Designing a minibinder against the pyocin activator protein PrtN

A phenylalanine on a helix near the N-terminus of the pyocin activator protein PrtN lies at the center of the site considered here. The starting design, a helical minibinder of 93 residues, meets it with its second and fourth helices. All structures and outcomes that follow are predictions from a model, and none has been checked by experiment.

Target sequence: MKQISTFFALMAEFGTAEIPLEDVCEKFFGLKPDMAKKRAARQQLPVTAYRAGTQKSPWLVSAQDLANYIDDQRRKARREWDQVNAA

Starting binder sequence: DEVEEEFQSLAEELEEAGANPSAVRELVRRMMRLYVRVQEESGEDPDRYLRIMLSAIRAAIERLRKRKPTRRTRRLLEFLEAAYAKLEEYAED

Folding the sequences together gives this model.
């Protein structure tokens, strides 16, 4: 497979397999950082978030989990587009 | 030609970085970004770039594995191993 996976592209962008929530929350969840952190603490985000250590540590999300979420959102949007335009 | 030289330069810098975690992480990230850009802009199969990347990243992984395990080194190895595995999938065509 020659097509670049979403997971690889995320790692290429961020240089890590565990990405700070605050770096991705606006683009992928539509949430400002303060709201994203509140949602993370309540387990109300579309992907699992966790802290690496103490309560002051940044919230992290797995690049793989985020990639899966992004791919799912793209698939859903494509199906809705196709239904409107094919029928 | 020019892109291949850029990959070779990054690979040389990565070798010179040894096992320095910050330098290794950044250089591998830069190699990966270059690969993404080339793939988006070219219809060509970049197999030769993959060979350069795989060789350089494998060597970096081996250097880091010789160090005493720390959280920072372990997390970097997780990143490198994941990157290597994906690049290997791309090369298996």
């Amino acid at each position: 497979m020659k097509q670049i996976s979403t997971f690889f592209a995320l790692m290429a962008e961020f240089g890590t397999a565990e990405i700070p929530l605050e770096d991705v929350c606006e683009k992928f969840f539509g949430l400002k950082p303060d709201m994203a952190k509140k949602r993370a603490a309540r387990q109300q985000l579309p992907v699992t978030a966790y802290r690496a250590g103490t309560q002051k540590s940044p919230w992290l999300v797995s690049a793989q989990d985020l990639a899966n979420y992004i791919d799912d959102q793209r698939r859903k949007a494509r199906r809705e587009w196709d239904q409107v335009n094919a029928a | 030609d020019e892109v291949e030289e850029e990959f070779q330069s990054l690979a040389e810098e990565l070798e010179e970085a040894g096992a320095n975690p910050s330098a290794v992480r950044e250089l591998v990230r830069r190699m990966m970004r270059l690969y993404v850009r080339v793939q988006e802009e070219s219809g060509e199969d970049p197999d030769r770039y993959l060979r350069i990347m795989l060789s350089a990243i494998r060597a970096a992984i081996e250097r880091l594995r010789k160090r005493k395990p720390t959280r920072r080194t372990r997390r970097l190895l997780e990143f490198l191993e994941a990157a290597y595995a994906k690049l290997e999938e791309y090369a298996e065509d």

That phenylalanine, target F8, is surrounded by binder M32, Y35, V36, K86, L87 and Y90. On one side lie the target's K2, I4 and S5, and on the other its M11, A12, E13, G15 and T16. Each step alters the incumbent, the best design so far, and is judged against it. Swaps always refer to binder residues.

The first step, D93Q, changes the binder's C-terminal residue, which rests against target K2. Predicted binding is reduced. The glutamine only grazes K2, and although binder R29 gains hydrogen bonds to the target backbone, packing is lost at target I4, F7 and A12. Removing a negative charge beside a lysine may contribute.

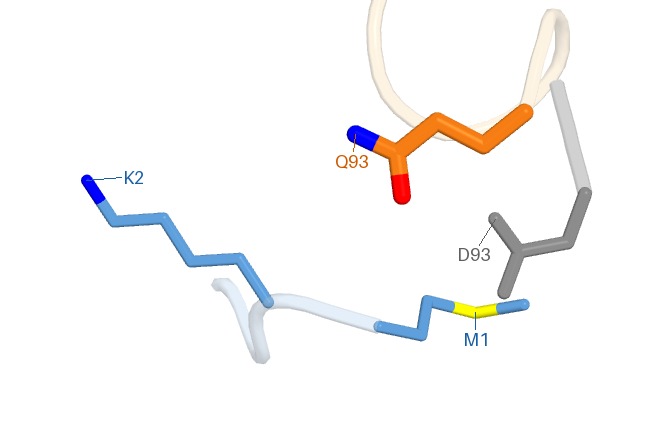
D93Q near target M1 and K2, with the old side chain in gray, the new one in orange and target residues in blue. Only one of the repeated predictions is pictured each time, with dashes for its possible hydrogen bonds; a bond that most other predictions lack is treated as absent in the text.

F79N replaces a ring that covers target M11, G15 and T16. The swap is computed to be strongly unfavorable, and the model cannot place the binder reliably. A small polar amide is probably a poor cover for a methionine and the flat surface around a glycine.

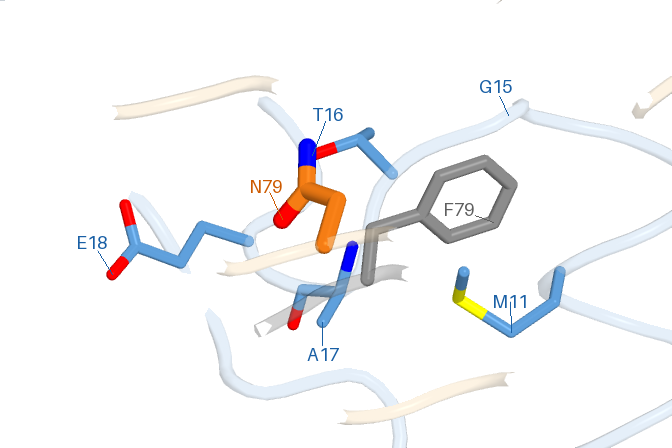
F79N with target M11, G15, T16, A17 and E18.

The next step pairs R33K with Y90I. Binder R33 touches target A12 and forms a salt bridge with E13, while Y90 lies against I4 and F8 and hydrogen-bonds to K2 and S5. The pair scores below the incumbent. The lysine keeps only the A12 contact, and the isoleucine only the bond from its backbone to K2. Either loss could be responsible.

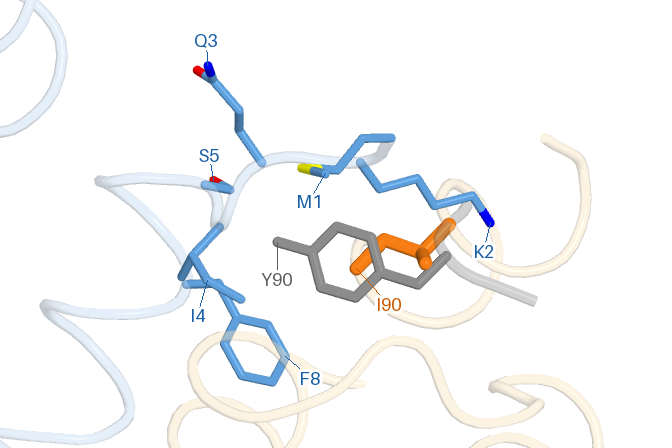
Y90I with target K2, I4, S5 and F8.

Y35E puts a carboxylate in place of a ring that contacts target I4 and F8. Predicted binding is weaker. The glutamate still reaches F8 but leaves I4, and a charge is likely unwelcome beside these nonpolar side chains.

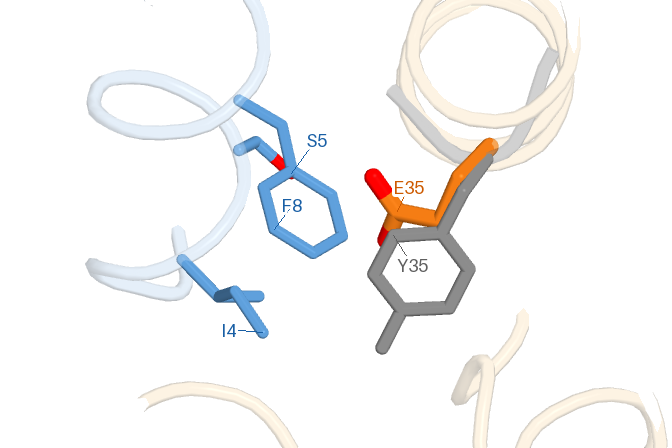
Y35E with target I4, S5 and F8.

At the same position, Y35F removes only the hydroxyl from the ring lying on I4 and F8. This variant scores far below the incumbent. The ring keeps its contacts, but binder Y90 loses its hydrogen bonds to target S5 and its packing on F8, gaining a bond to the K2 backbone. The hydroxyl may help organize this corner, though the contacts do not explain why phenylalanine fares worse than glutamate.

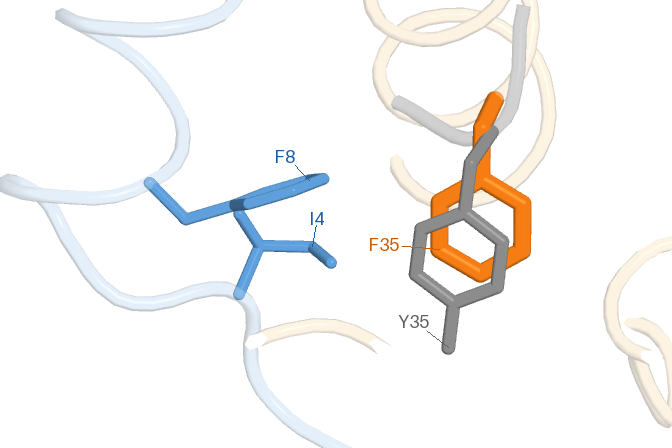
Y35F with target I4 and F8.

Q39D and F79S come together. Binder Q39 touches target I4 and hydrogen-bonds to the K2 backbone, and F79 is the ring over M11, G15 and T16. Predicted binding is sharply reduced, with no dependable model of the complex. Losing the ring might suffice, as with F79N, but the aspartate's share is unknown.

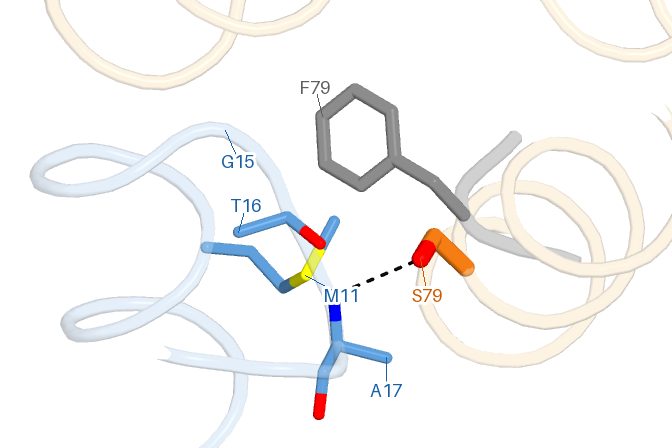
F79S with target M11, G15, T16 and A17.

F79M offers the same patch, target M11, G15 and T16, a flexible nonpolar chain. It is computed to be highly unfavorable, and again no trustworthy complex emerges. Taken together, the variants suggest that this surface needs the breadth and rigidity of a ring as well as hydrophobicity.

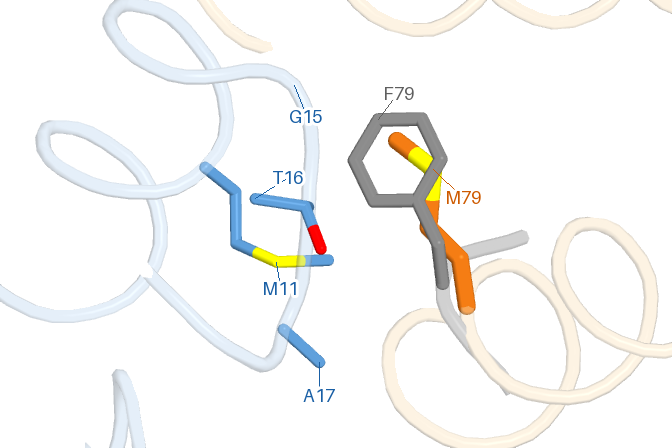
F79M with target M11, G15, T16 and A17.

D93E lengthens the acidic residue resting on target K2 by a methylene. Predicted binding is much weaker. The glutamate makes no lasting contact, and binder Y35, A82 and Y90 lose interactions with target I4, F7 and S5, respectively. Charge alone evidently does not account for the aspartate's role, and the size of the loss is unexplained.

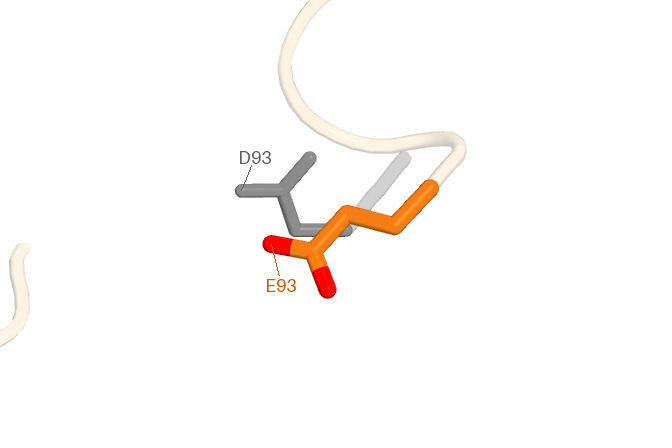
D93E, with no target residue close enough to be drawn.

L87Q makes a polar residue of a leucine that presses on target F8. The result scores below the incumbent. The glutamine disengages, the binder shifts, and A82 loses contact with target F7 and M11, despite new hydrogen bonds from binder R29. The leucine probably helps seat the fourth helix.

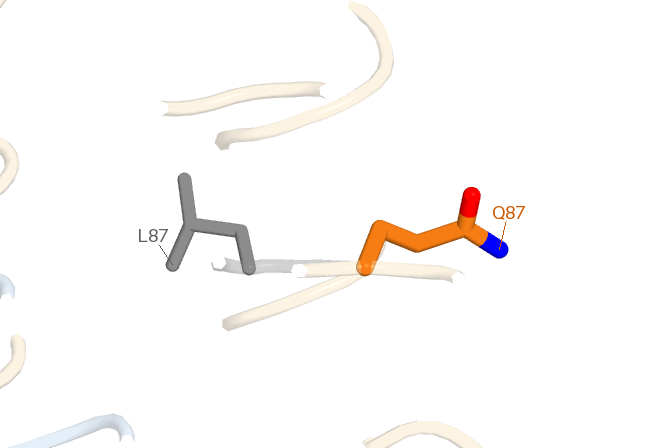
L87Q, with no target residue within drawing range.

R33K is then combined with A82S. The arginine contacts target A12 and E13, and the alanine sits against F7 and M11. Predicted binding is reduced. Both replacements keep those contacts, salt bridge included, so no explanation is apparent there. A hydroxyl in a nonpolar niche may be costly, but the serine is not tested alone.

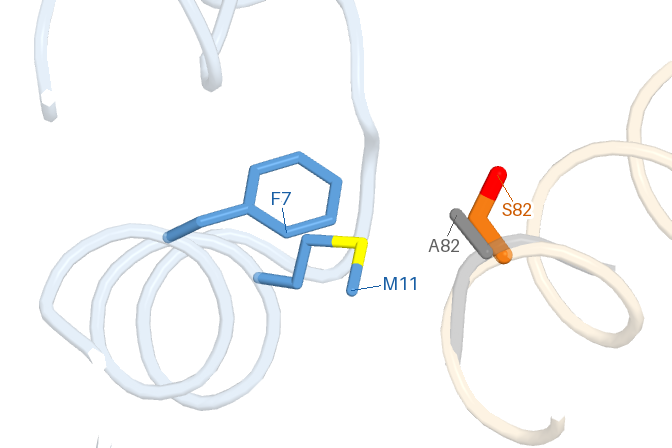
A82S with target F7 and M11.

M32Y and Y90M alter residues on either side of target F8, with M32 also touching M11 and A12, and Y90 also engaging K2, I4 and S5. The combination is computed to be very unfavorable, leaving the binder's position uncertain. A ring at 32 may crowd the target helix, and methionine at 90 lacks the tyrosine's ring and hydroxyl, but these effects cannot be separated.

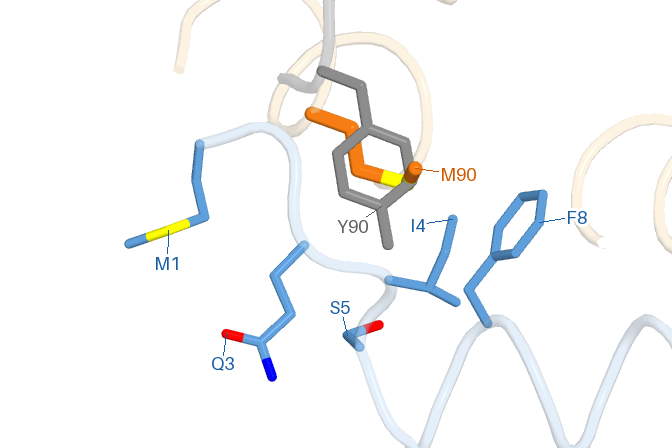
Y90M, laid onto the earlier design's pose, with target I4, S5 and F8.

V36I adds a carbon to a side chain whose target contact is F8. Predicted binding is improved. The isoleucine retains F8 and extends to I4 and A9, apparently filling spare room with nonpolar surface. This design becomes the incumbent, and V36I is carried forward.

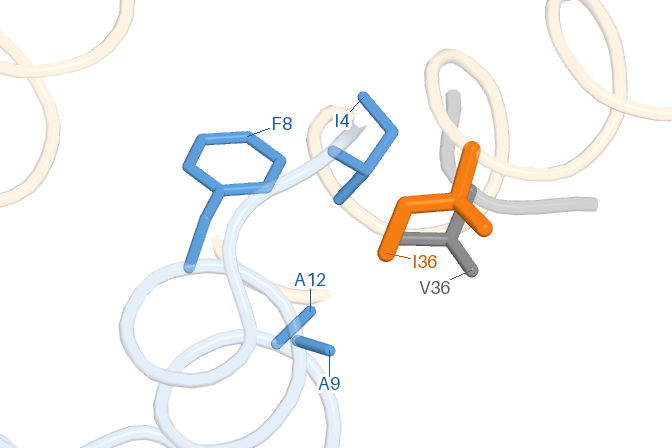
V36I with target I4, F8, A9 and A12.

M32Q replaces the methionine lying across target F8, M11 and A12 with an amide of similar length. It scores far below the new incumbent, and the model settles on no reliable arrangement. Since tyrosine here also accompanied a large loss, the position seems to call for a side chain both slender and nonpolar.

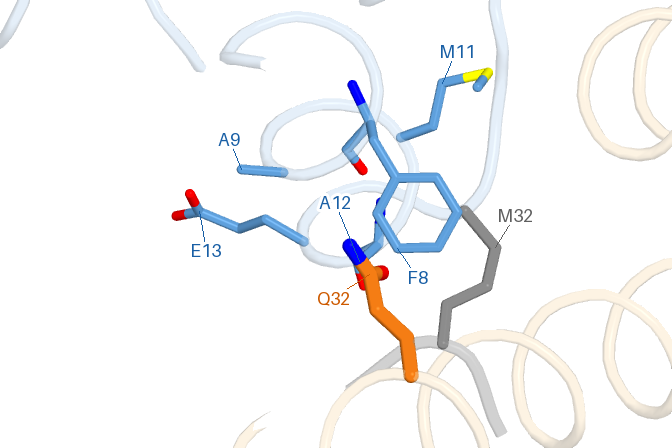
M32Q, laid onto the earlier design's pose, with target F8, M11 and A12.

The following step joins E78R with D93Q. Binder E78 sits near the like charge of target E18, and D93 rests on K2. Predicted binding is stronger. R78 forms a salt bridge with E18, and binder R75 now adds its own, along with a hydrogen bond to the E18 backbone. Q93 again only brushes K2. Because D93Q alone was unfavorable in the starting design, turning repulsion into attraction at 78 is the likelier source of the gain. Both swaps join V36I in the incumbent.

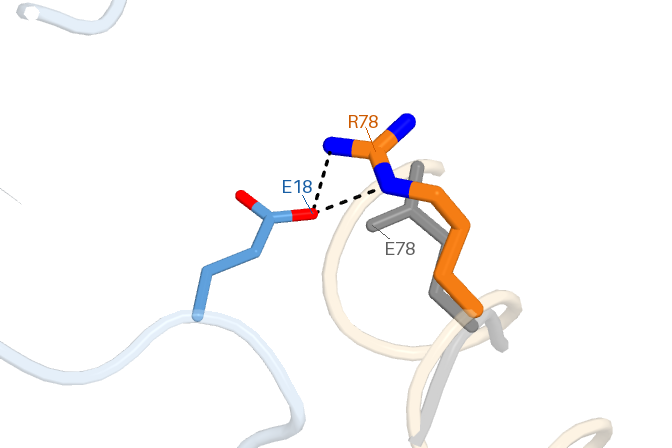
E78R with target E18.

R33K is next tried with P46I. In this incumbent R33 touches only target A12, and the loop residue P46 has no persistent contact. Predicted binding is essentially unchanged. The lysine keeps A12 and forms a salt bridge with E13, while the isoleucine skims K2. These peripheral contacts seem to bring little net benefit, and neither swap is kept.

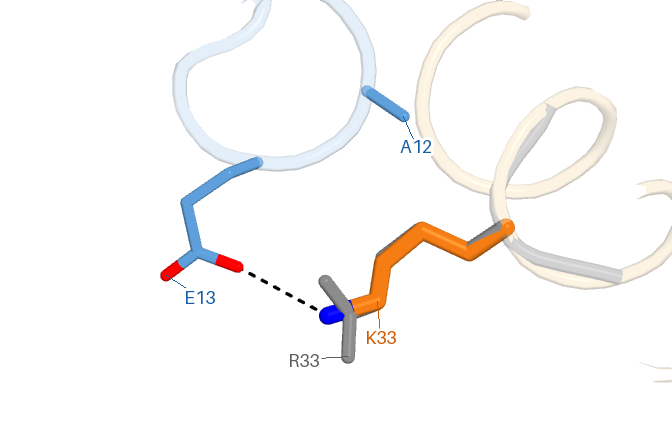
R33K with target A12 and E13.

G43R and L87A change a loop glycine that grazes target M1 and the leucine against F8. Together they score far below the incumbent. The arginine finds no stable partner, the alanine scarcely reaches I4 and F8, and binder R75 loses its bond to the E18 backbone. New hydrogen bonds from binder R29 and R33 do not compensate. Thinner packing on F8 would agree with L87Q, although losing the glycine may also strain the loop.

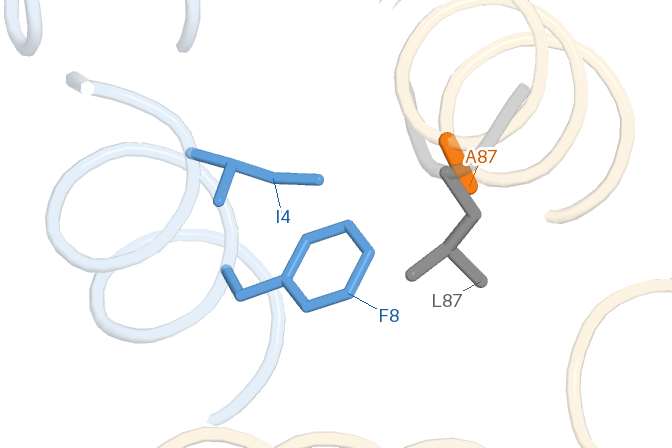
L87A with target I4 and F8.

The best design overall therefore carries V36I, E78R and D93Q. It scores far above the starting design, and its interface is modelled with confidence.

Final binder sequence: DEVEEEFQSLAEELEEAGANPSAVRELVRRMMRLYIRVQEESGEDPDRYLRIMLSAIRAAIERLRKRKPTRRTRRLLRFLEAAYAKLEEYAEQ

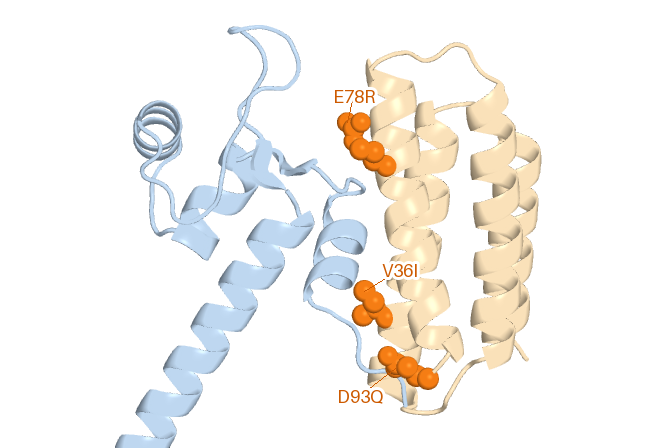
The final complex, with the target in pale blue, the binder in pale orange and the side chains that differ from the start as orange spheres.

The predictions favor a close nonpolar enclosure of target F8 and its neighbors I4 and M11, built from methionine at binder position 32, tyrosine at 35, isoleucine at 36 and leucine at 87. They favor phenylalanine at 79, over target M11, G15 and T16. Tyrosine at 90, which combines packing with hydrogen bonds to target S5, and alanine at 82, against F7 and M11, appear worth keeping, although both were changed only alongside other residues. At the edge, target E18 appears best met by arginines at 75 and 78.

The same predictions argue against polar or shortened side chains around F8, removal of the hydroxyl at 35, a nonaromatic residue at 79, glutamate at 93 and an acidic neighbor for E18. Extra hydrogen bonds to the target backbone at A12 and E13 are not predicted to make up for packing lost at the center.